# Reading a nanobody interface on a perlucin-like protein

The target is a perlucin-like protein from Gigantopelta aegis: MVELTDVVFFGPRTTSTVLLNPNSLNGSCRSPMVEFQASCYLYVHQSEDFVSAMEVCREFDGYLVEIQSSAEDTFLVSLINNVTAPGSNPDVWTGGNDMFSEGHWTWLNSGIKFTYTNWYPGNPSNSWGQENCMQLHFFGGVYKWNDRDCLHKTYFICESESSTDPGVIG

The starting binder is a nanobody of 118 residues: QVQLQESGGGLVQAGGSLRLSCAASGTLSSINLAGWYRQAPGKEREFVATISSSGSTYYADSVKGRFTISRDNAKNTVYLQMNSLKPEDTAVYYCAVYDFSSNGRSYWGQGTQVTVSS

Backbone model:
């Protein structure tokens, strides 16, 4: 009898179940994660609030994506465009937040303060201190950073370190 | 109103250990992030560790492998086990909680001093 394999779905209206295959690498990353520099990235088409998205990433030994450079930001936009329907332009959670200190943005996994930023002009909006989580949002032509209520549900990107030995080449 | 009370700070020799506790009183939702931050004199407050209500943990690079965050949800208490302490760990340690169900509100303790002598 035919054994069913788990399948990753990136449909616009379906909840995706993502399974990592330890025997199927995409560079130094478990399929279907995508490698960029020393990290592996996974777009998850599963609509979750910030905390639930965070927990899903931990199931893969990862964390909500941290964006440290314009090169990484550009890569993430290309990842979204490659794995989603043209014109869908989904909102995407990252690990960026000012949950513990309003106006002081840090990355959830590392705790590092933002240095590189790509806020849409006028953001973070500080809507009465209630928008404490950062998402990639499409502002009519370009993805930029937007602060949002952490209970809002949307899609997300998980990051993890690649399976190659970090900090050692060869 | 949630109130956080830290304990367990003190003076310790380099290489030693301390265990911090943070007890929360009042009503916290079942969905929250708890953690520890520290501030050395003349420096900004910095992240040490957080733990979700489901037990997921996050650590600053400077403490990975030496510090362990844990929680007892039944007691509303968060712990920080600090091993292999270094003089650079000297700071006031603050407990903090972010409660998602209260429209996104953080709570902070008053801090406990940790001093690591060389």
């Amino acid at each position: 009898m035919v054994e069913l394999t788990d399948v990753v779905f990136f449909g616009p209206r379906t909840t995706s179940t993502v399974l990592l295959n330890p025997n199927s690498l995409n560079g130094s990353c478990r399929s279907p994660m995508v490698e960029f520099q020393a990290s592996c990235y996974l777009y998850v088409h599963q609509s979750e609030d910030f905390v639930s998205a965070m927990e899903v990433c931990r199931e893969f030994d990862g964390y909500l994506v941290e964006i440290q450079s314009s090169a990484e930001d550009t890569f993430l936009v290309s990842l979204i465009n490659n794995v989603t329907a043209p014109g869908s332009n989904p909102d995407v959670w990252t690990g960026g937040n000012d949950m513990f200190s309003e106006g002081h943005w840090t990355w959830l996994n590392s705790g590092i303060k933002f240095t590189y930023t790509n806020w849409y002009p006028g953001n973070p909006s500080n809507s009465w201190g209630q928008e404490n989580c950062m998402q990639l949002h499409f502002f009519g032509g370009v993805y930029k950073w937007n602060d949002r209520d952490c209970l809002h549900k949307t899609y997300f990107i998980c990051e993890s370190e690649s399976s190659t030995d970090p900090g050692v080449i060869g | 109103q949630v109130q956080l009370q830290e304990s367990g700070g003190g003076l310790v020799q380099a290489g030693g250990s301390l265990r911090l506790s943070c007890a929360a009183s009042g009503t916290l939702s079942s969905i929250n992030l708890a953690g520890w931050y520290r501030q050395a004199p003349g420096k900004e407050r910095e992240f040490v560790a957080t733990i979700s209500s489901s037990g997921s943990t996050y650590y600053a690079d400077s403490v990975k492998g030496r510090f362990t965050i844990s929680r007892d949800n039944a007691k509303n208490t968060v712990y920080l086990q600090m091993n292999s302490l270094k003089p650079e760990d000297t700071a006031v340690y603050y407990c903090a909680v972010y409660d998602f169900s209260s429209n996104g509100r953080s709570y902070w303790g008053q801090g406990t001093q940790v001093t690591v002598s060389s």

## The site

Numbering runs sequentially along each chain, without an antibody scheme, and mutations always refer to the binder. All structures and binding effects here come from computation, not experiment.

The target offers a helix bearing Val51, Met54, Glu55 and Arg58, beside loops bearing Met99, Phe100, Leu108 and Gln130. The binder's CDR2 faces the helix, while CDR and framework residues surround target Phe100. The binder has its own Phe100, in CDR3. The starting design is the first running best.

## CDR2 against the helix

Ser54Tyr and Ser56Met replace two CDR2 serines that hydrogen-bond to target Glu55. Given these mutations, the variant is expected to fall far short of the running best. No reliable pose emerges. Removing both small hydroxyl donors may leave the carboxylate poorly satisfied.

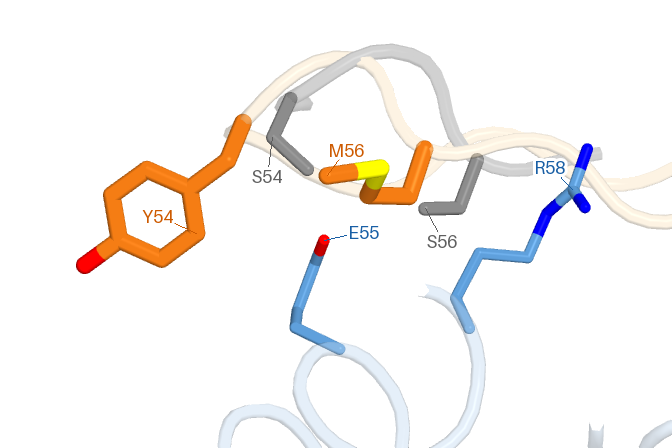
Ser54Tyr and Ser56Met near target Glu55 and Arg58, with old side chains gray, new ones orange and target residues blue. Throughout, dashed lines are the polar contacts of just the one model drawn; only those that persist from model to model count as bonds in the text.

Ser54Arg changes the same Glu55 partner, while Tyr58Asn replaces a CDR2 ring lying on target Met54, Arg58, Leu108 and Asn109. Introducing the pair sharply decreases predicted affinity. The new arginine rests on Glu55 without a salt bridge. The asparagine hydrogen-bonds to target Arg58 and touches Asn109 but misses Met54 and Leu108, suggesting a costly loss of hydrophobic cover.

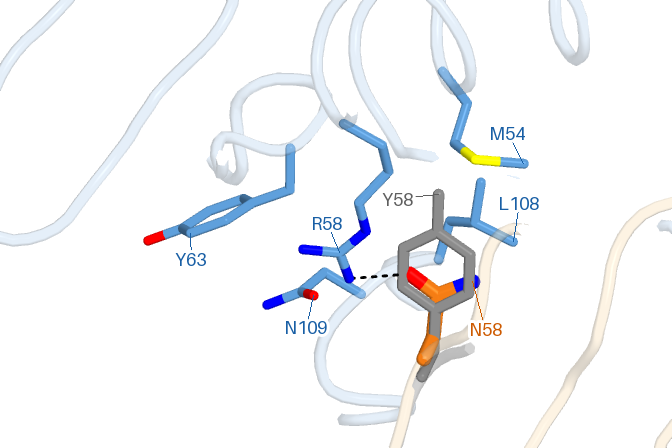
Tyr58Asn beside target Met54, Arg58, Leu108 and Asn109.

## The hydrophobic centre

Consider Leu33Ile in CDR1, where leucine touches target Met54, Met99 and Phe100, with Phe100Met, where the binder's ring touches target Val51, Met99, Cys150 and Leu151. Together they tend to worsen modelled binding. Isoleucine loses Met54, and methionine trades Met99 for Asp49. A flexible chain may fill this hydrophobic patch less well than a ring.

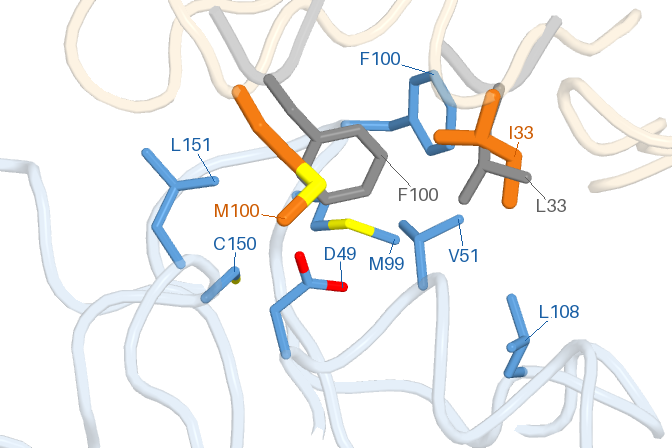
Phe100Met and Leu33Ile among target Asp49, Val51, Met99, Phe100, Cys150 and Leu151.

Phe100Thr replaces that ring again, and Ser56Asn alters a donor to target Glu55. The variant is expected to bind far more weakly than the running best. Threonine reaches only target Leu151, asparagine touches target Arg58 instead of bonding to Glu55, and binder Tyr98 loses its bond to target Asn132. Both packing and polar pairing appear to suffer.

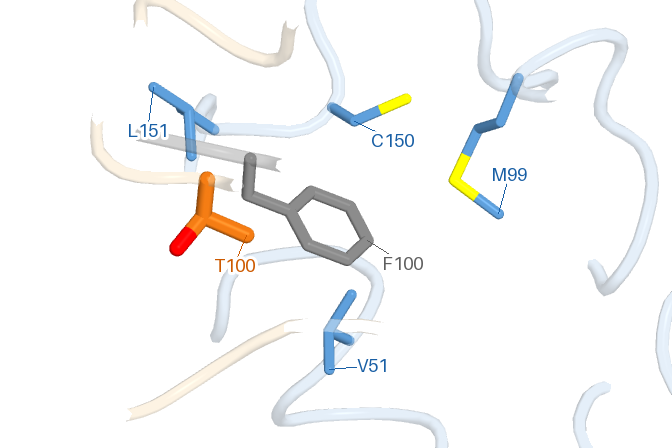
Phe100Thr near target Val51, Met99, Cys150 and Leu151.

Ile31Val shortens a CDR1 contact with target Val51. Tyr98Arg replaces a CDR3 ring that sits on target Met99 and Phe100 and hydrogen-bonds to Asn132. Introducing both greatly lowers predicted affinity, and the pose becomes uncertain. Placing a charge against hydrophobic residues is the likelier problem.

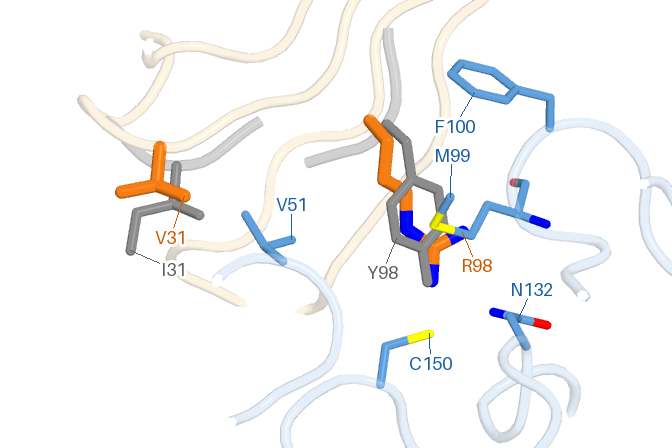
Tyr98Arg and Ile31Val laid onto the earlier design's pose, near target Val51, Met99, Phe100 and Asn132.

## The edges of CDR2 and CDR3

Consider Ser52Tyr and Asn103Ser, which replace hydrogen-bond partners of target Glu55 and Gln130 respectively. Modelled binding worsens greatly, with no dependable pose. A tyrosine may be too bulky here against the helix, although the shorter residue at 103 could also contribute.

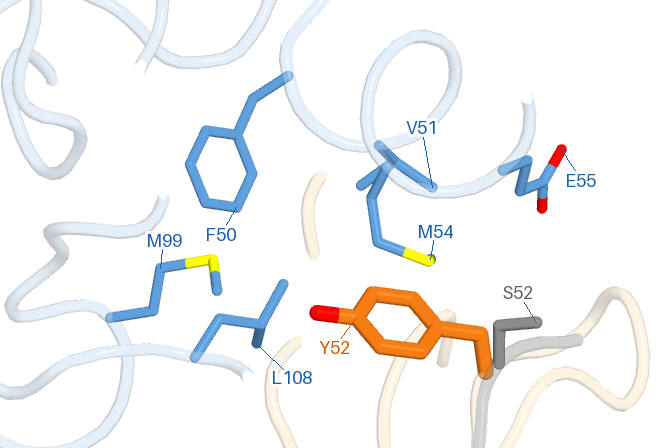
Ser52Tyr near target Val51, Met54 and Glu55.

Ser54Tyr again replaces a donor to target Glu55, now with Ser106Ala, whose CDR3 serine only grazes target Met99 and Phe100. Given these mutations, the variant is expected to surpass the running best, and it takes that place. Tyr54 lies against Glu55, Ala106 against target Phe100, and Ser56 now also touches target Arg58, though Leu33 loses target Met54 and Met99. Alanine plausibly suits an aromatic neighbour better than serine, but either mutation could supply the gain. The tolerance of Tyr54 points to Ser56Met as the first design's likely problem.

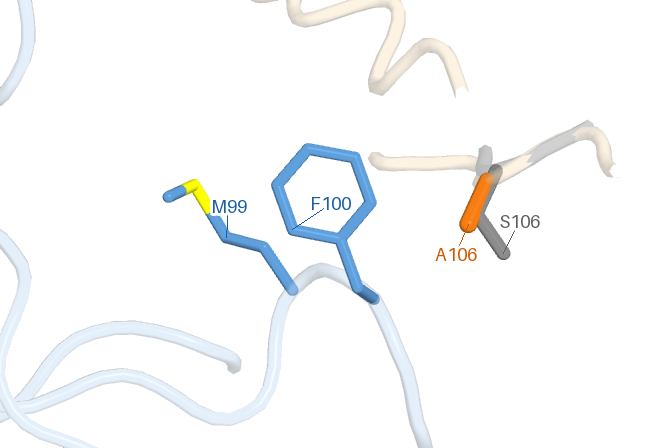
Ser106Ala beside target Met99 and Phe100.

Ile31Val revisits the contact with target Val51, alongside Gly104Thr, where the glycine backbone hydrogen-bonds to target Asn132. Introducing them increases predicted affinity, and both join the running best. Valine keeps Val51, which casts further suspicion on the earlier Tyr98Arg. Threonine merely brushes target Gly129 and Asn132, but Asn103 now bonds to target Asp149 and the Gln130 backbone, and Ala106 makes a backbone bond with target Met99. CDR3 may have settled into a better shape.

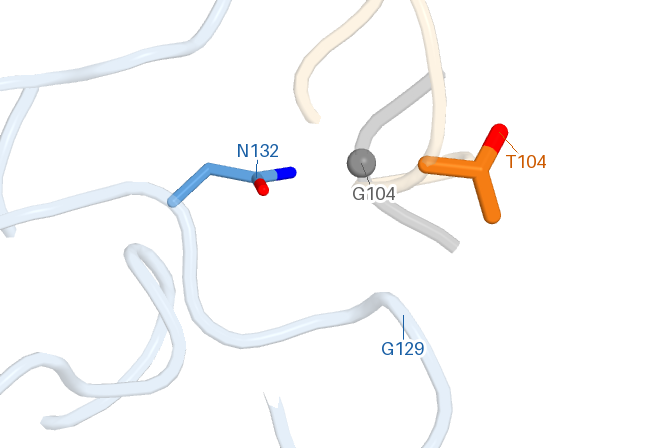
Gly104Thr near target Gly129 and Asn132.

Consider Tyr58Ala, removing the ring over target Met54, Arg58, Leu108 and Asn109, with Arg105Thr, replacing a contact with target Glu102. The pair tends to worsen modelled binding. Alanine retains only Asn109, and threonine scarcely reaches the target loop. Lost packing and a lost positive charge near glutamate could both matter.

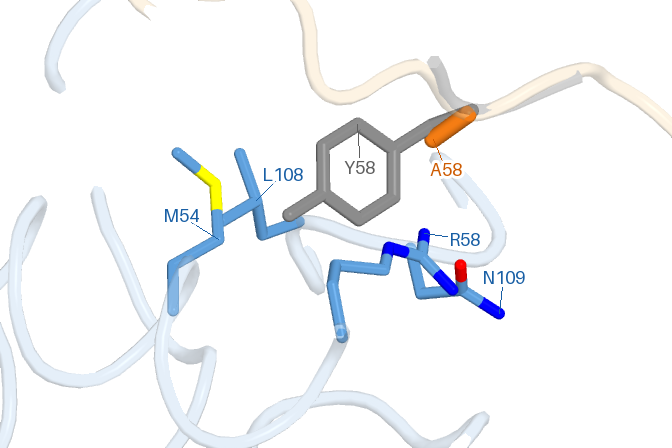
Tyr58Ala beside target Met54, Arg58, Leu108 and Asn109.

## Around target Phe100

Leu33Met changes a contact with target Phe100, while Tyr98Phe removes the hydroxyl from the residue bonding to target Asn132. Given these mutations, expected binding falls far below the running best, and no convincing pose is found. The hydroxyl may matter, but the methionine's effect cannot be separated from it.

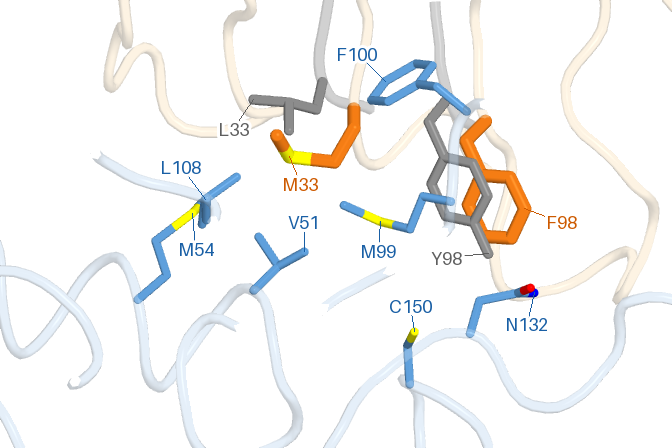
Tyr98Phe and Leu33Met near target Met99, Phe100 and Asn132.

Ala106Ile enlarges the residue that touches target Phe100 and bonds to the Met99 backbone. Thr57Pro changes a CDR2 residue whose backbone bonds to target Arg58. Introducing both sharply reduces predicted affinity. Proline keeps its bond and isoleucine still touches Phe100, but the Met99 bond and both Asn103 bonds disappear. The larger side chain may displace CDR3.

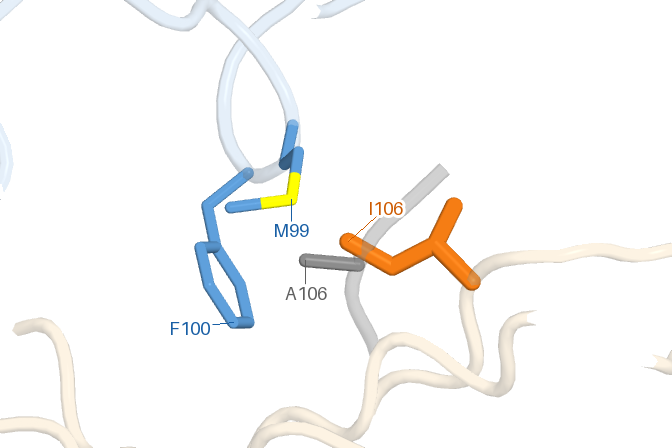
Ala106Ile beside target Met99 and Phe100.

## CDR2 and its neighbours

Consider Ser52Arg and Thr57Phe, at residues bonded to target Glu55 and Arg58 respectively. Modelled binding is much worse, and the binder cannot be placed reliably. Although arginine complements glutamate in charge, position 52 may lack room for it, as suspected with tyrosine.

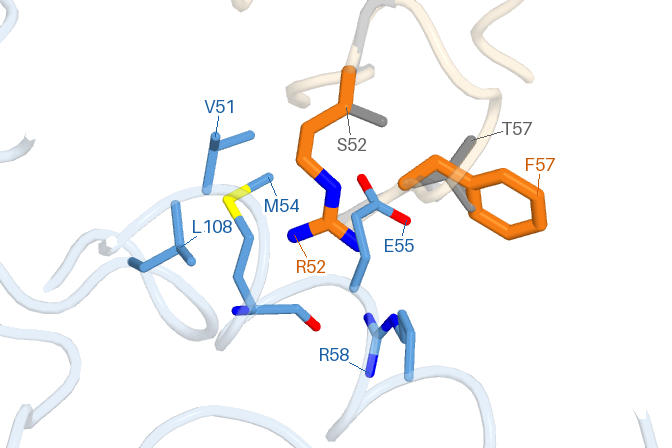
Ser52Arg and Thr57Phe laid onto the earlier design's pose, near target Met54, Glu55 and Arg58.

Thr57Gly alters the backbone partner of target Arg58, and Tyr58His shrinks the ring spanning target Met54 to Asn109. Given these mutations, the variant is expected to trail the running best badly. Glycine hardly meets Arg58. Histidine touches Arg58 and bonds to Asn109 but loses Met54 and Leu108, so a polar bond again seems a poor exchange for hydrophobic packing.

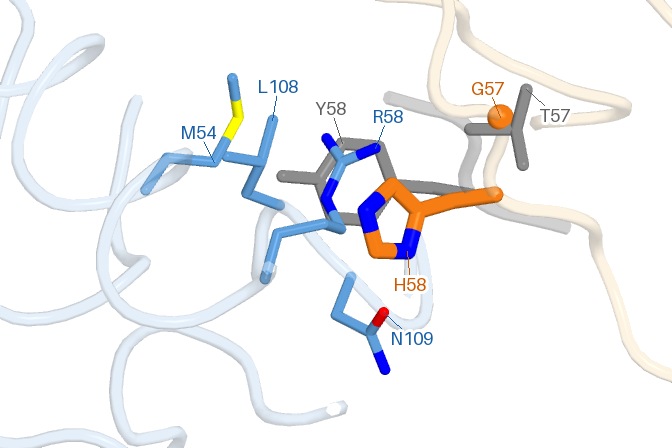
Tyr58His and Thr57Gly near target Met54, Arg58, Leu108 and Asn109.

Tyr58Trp enlarges that ring, while Asn103Tyr replaces the CDR3 partner of target Gln130 and Asp149. Introducing them greatly decreases predicted affinity. Tryptophan keeps the same target neighbours, whereas Tyr103 simply leans on Gln130 with both bonds gone, and binder Phe100 loses a contact with target Phe50. The damage probably lies in CDR3, though tryptophan is not cleared.

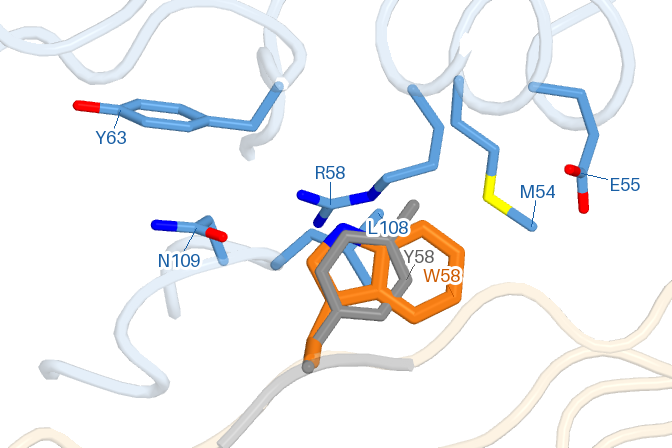
Tyr58Trp among target Met54, Arg58, Leu108 and Asn109.

Consider Ser52Met, removing a donor to target Glu55, with Tyr58Arg, replacing the ring beside target Arg58. Modelled binding deteriorates severely, leaving no trustworthy pose. Crowding at 52 and repulsion between the arginines are both plausible.

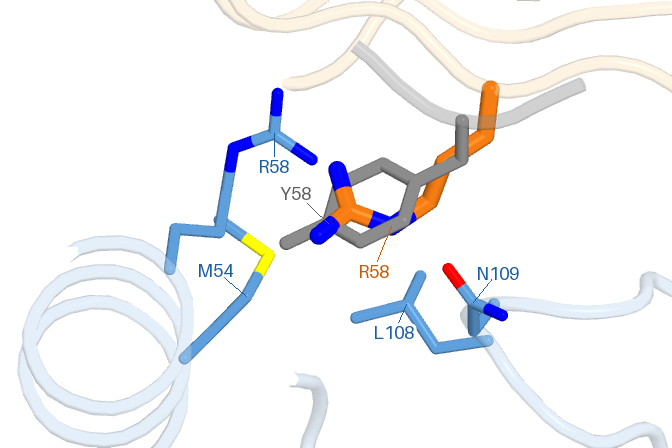
Tyr58Arg near target Met54, Arg58, Leu108 and Asn109.

Ser56Arg replaces a residue contacting target Glu55 and Arg58, and Tyr98Leu replaces the ring on target Met99 and Phe100. Given these mutations, the variant is expected to rank far below the running best. Its pose is unresolved. Leucine cannot hydrogen-bond to target Asn132, and the new arginine may be repelled by target Arg58.

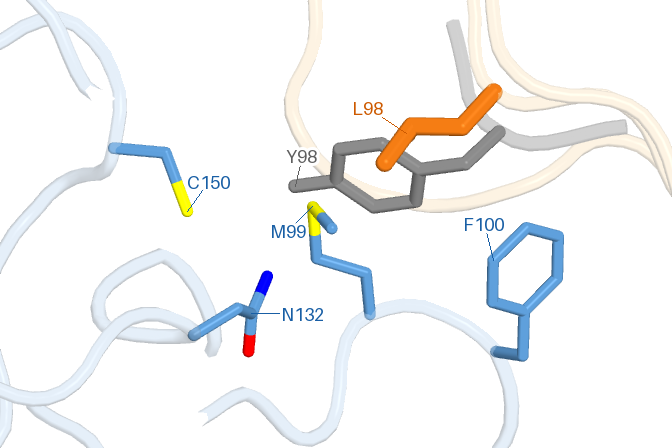
Tyr98Leu near target Met99, Phe100 and Asn132.

Tyr58Gln and Tyr98His replace the rings over target Met54 and Leu108, and over target Met99 and Phe100, respectively. Introducing both cuts predicted affinity sharply, without a settled pose. These smaller polar side chains probably cover the hydrophobic patches poorly.

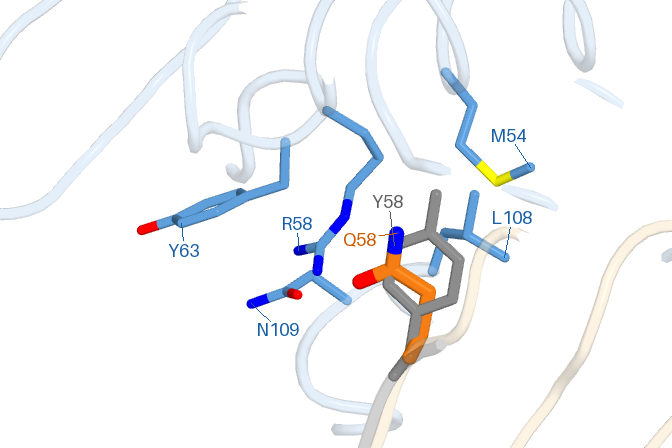
Tyr58Gln near target Met54, Arg58, Leu108 and Asn109.

## What the target asks of a binder

The best design carries Ile31Val, Ser54Tyr, Gly104Thr and Ser106Ala. Its interface is modelled with confidence, and it is predicted to bind better than the start: QVQLQESGGGLVQAGGSLRLSCAASGTLSSVNLAGWYRQAPGKEREFVATISSYGSTYYADSVKGRFTISRDNAKNTVYLQMNSLKPEDTAVYYCAVYDFSSNTRAYWGQGTQVTVSS

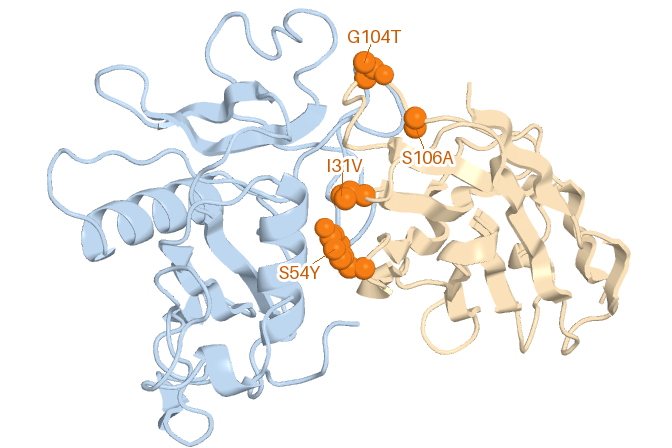
The final complex, with the target pale blue, the binder pale orange and side chains that differ from the start as orange spheres.

Because mutations came in pairs, individual preferences remain inferences. The predictions favor three binder aromatics: Tyr58 over target Met54 and Leu108, Tyr98 on target Met99 and Phe100 with a bond to Asn132, and Phe100 against target Phe50, Val51 and Met99. Binder Leu33, Tyr37, Thr50, Ala96 and Trp108 help enclose target Phe100, with room for a small alanine at 106.

They also favor small hydroxyl donors at 52 and 56 for target Glu55, and Asn103 for target Gln130 and Asp149. Thr57 and Arg105 are best retained, while tyrosine at 54, valine at 31 and threonine at 104 are accommodated. The changes they discourage are bulk at 52, 56, 103 or 106, and smaller or charged replacements for the central rings.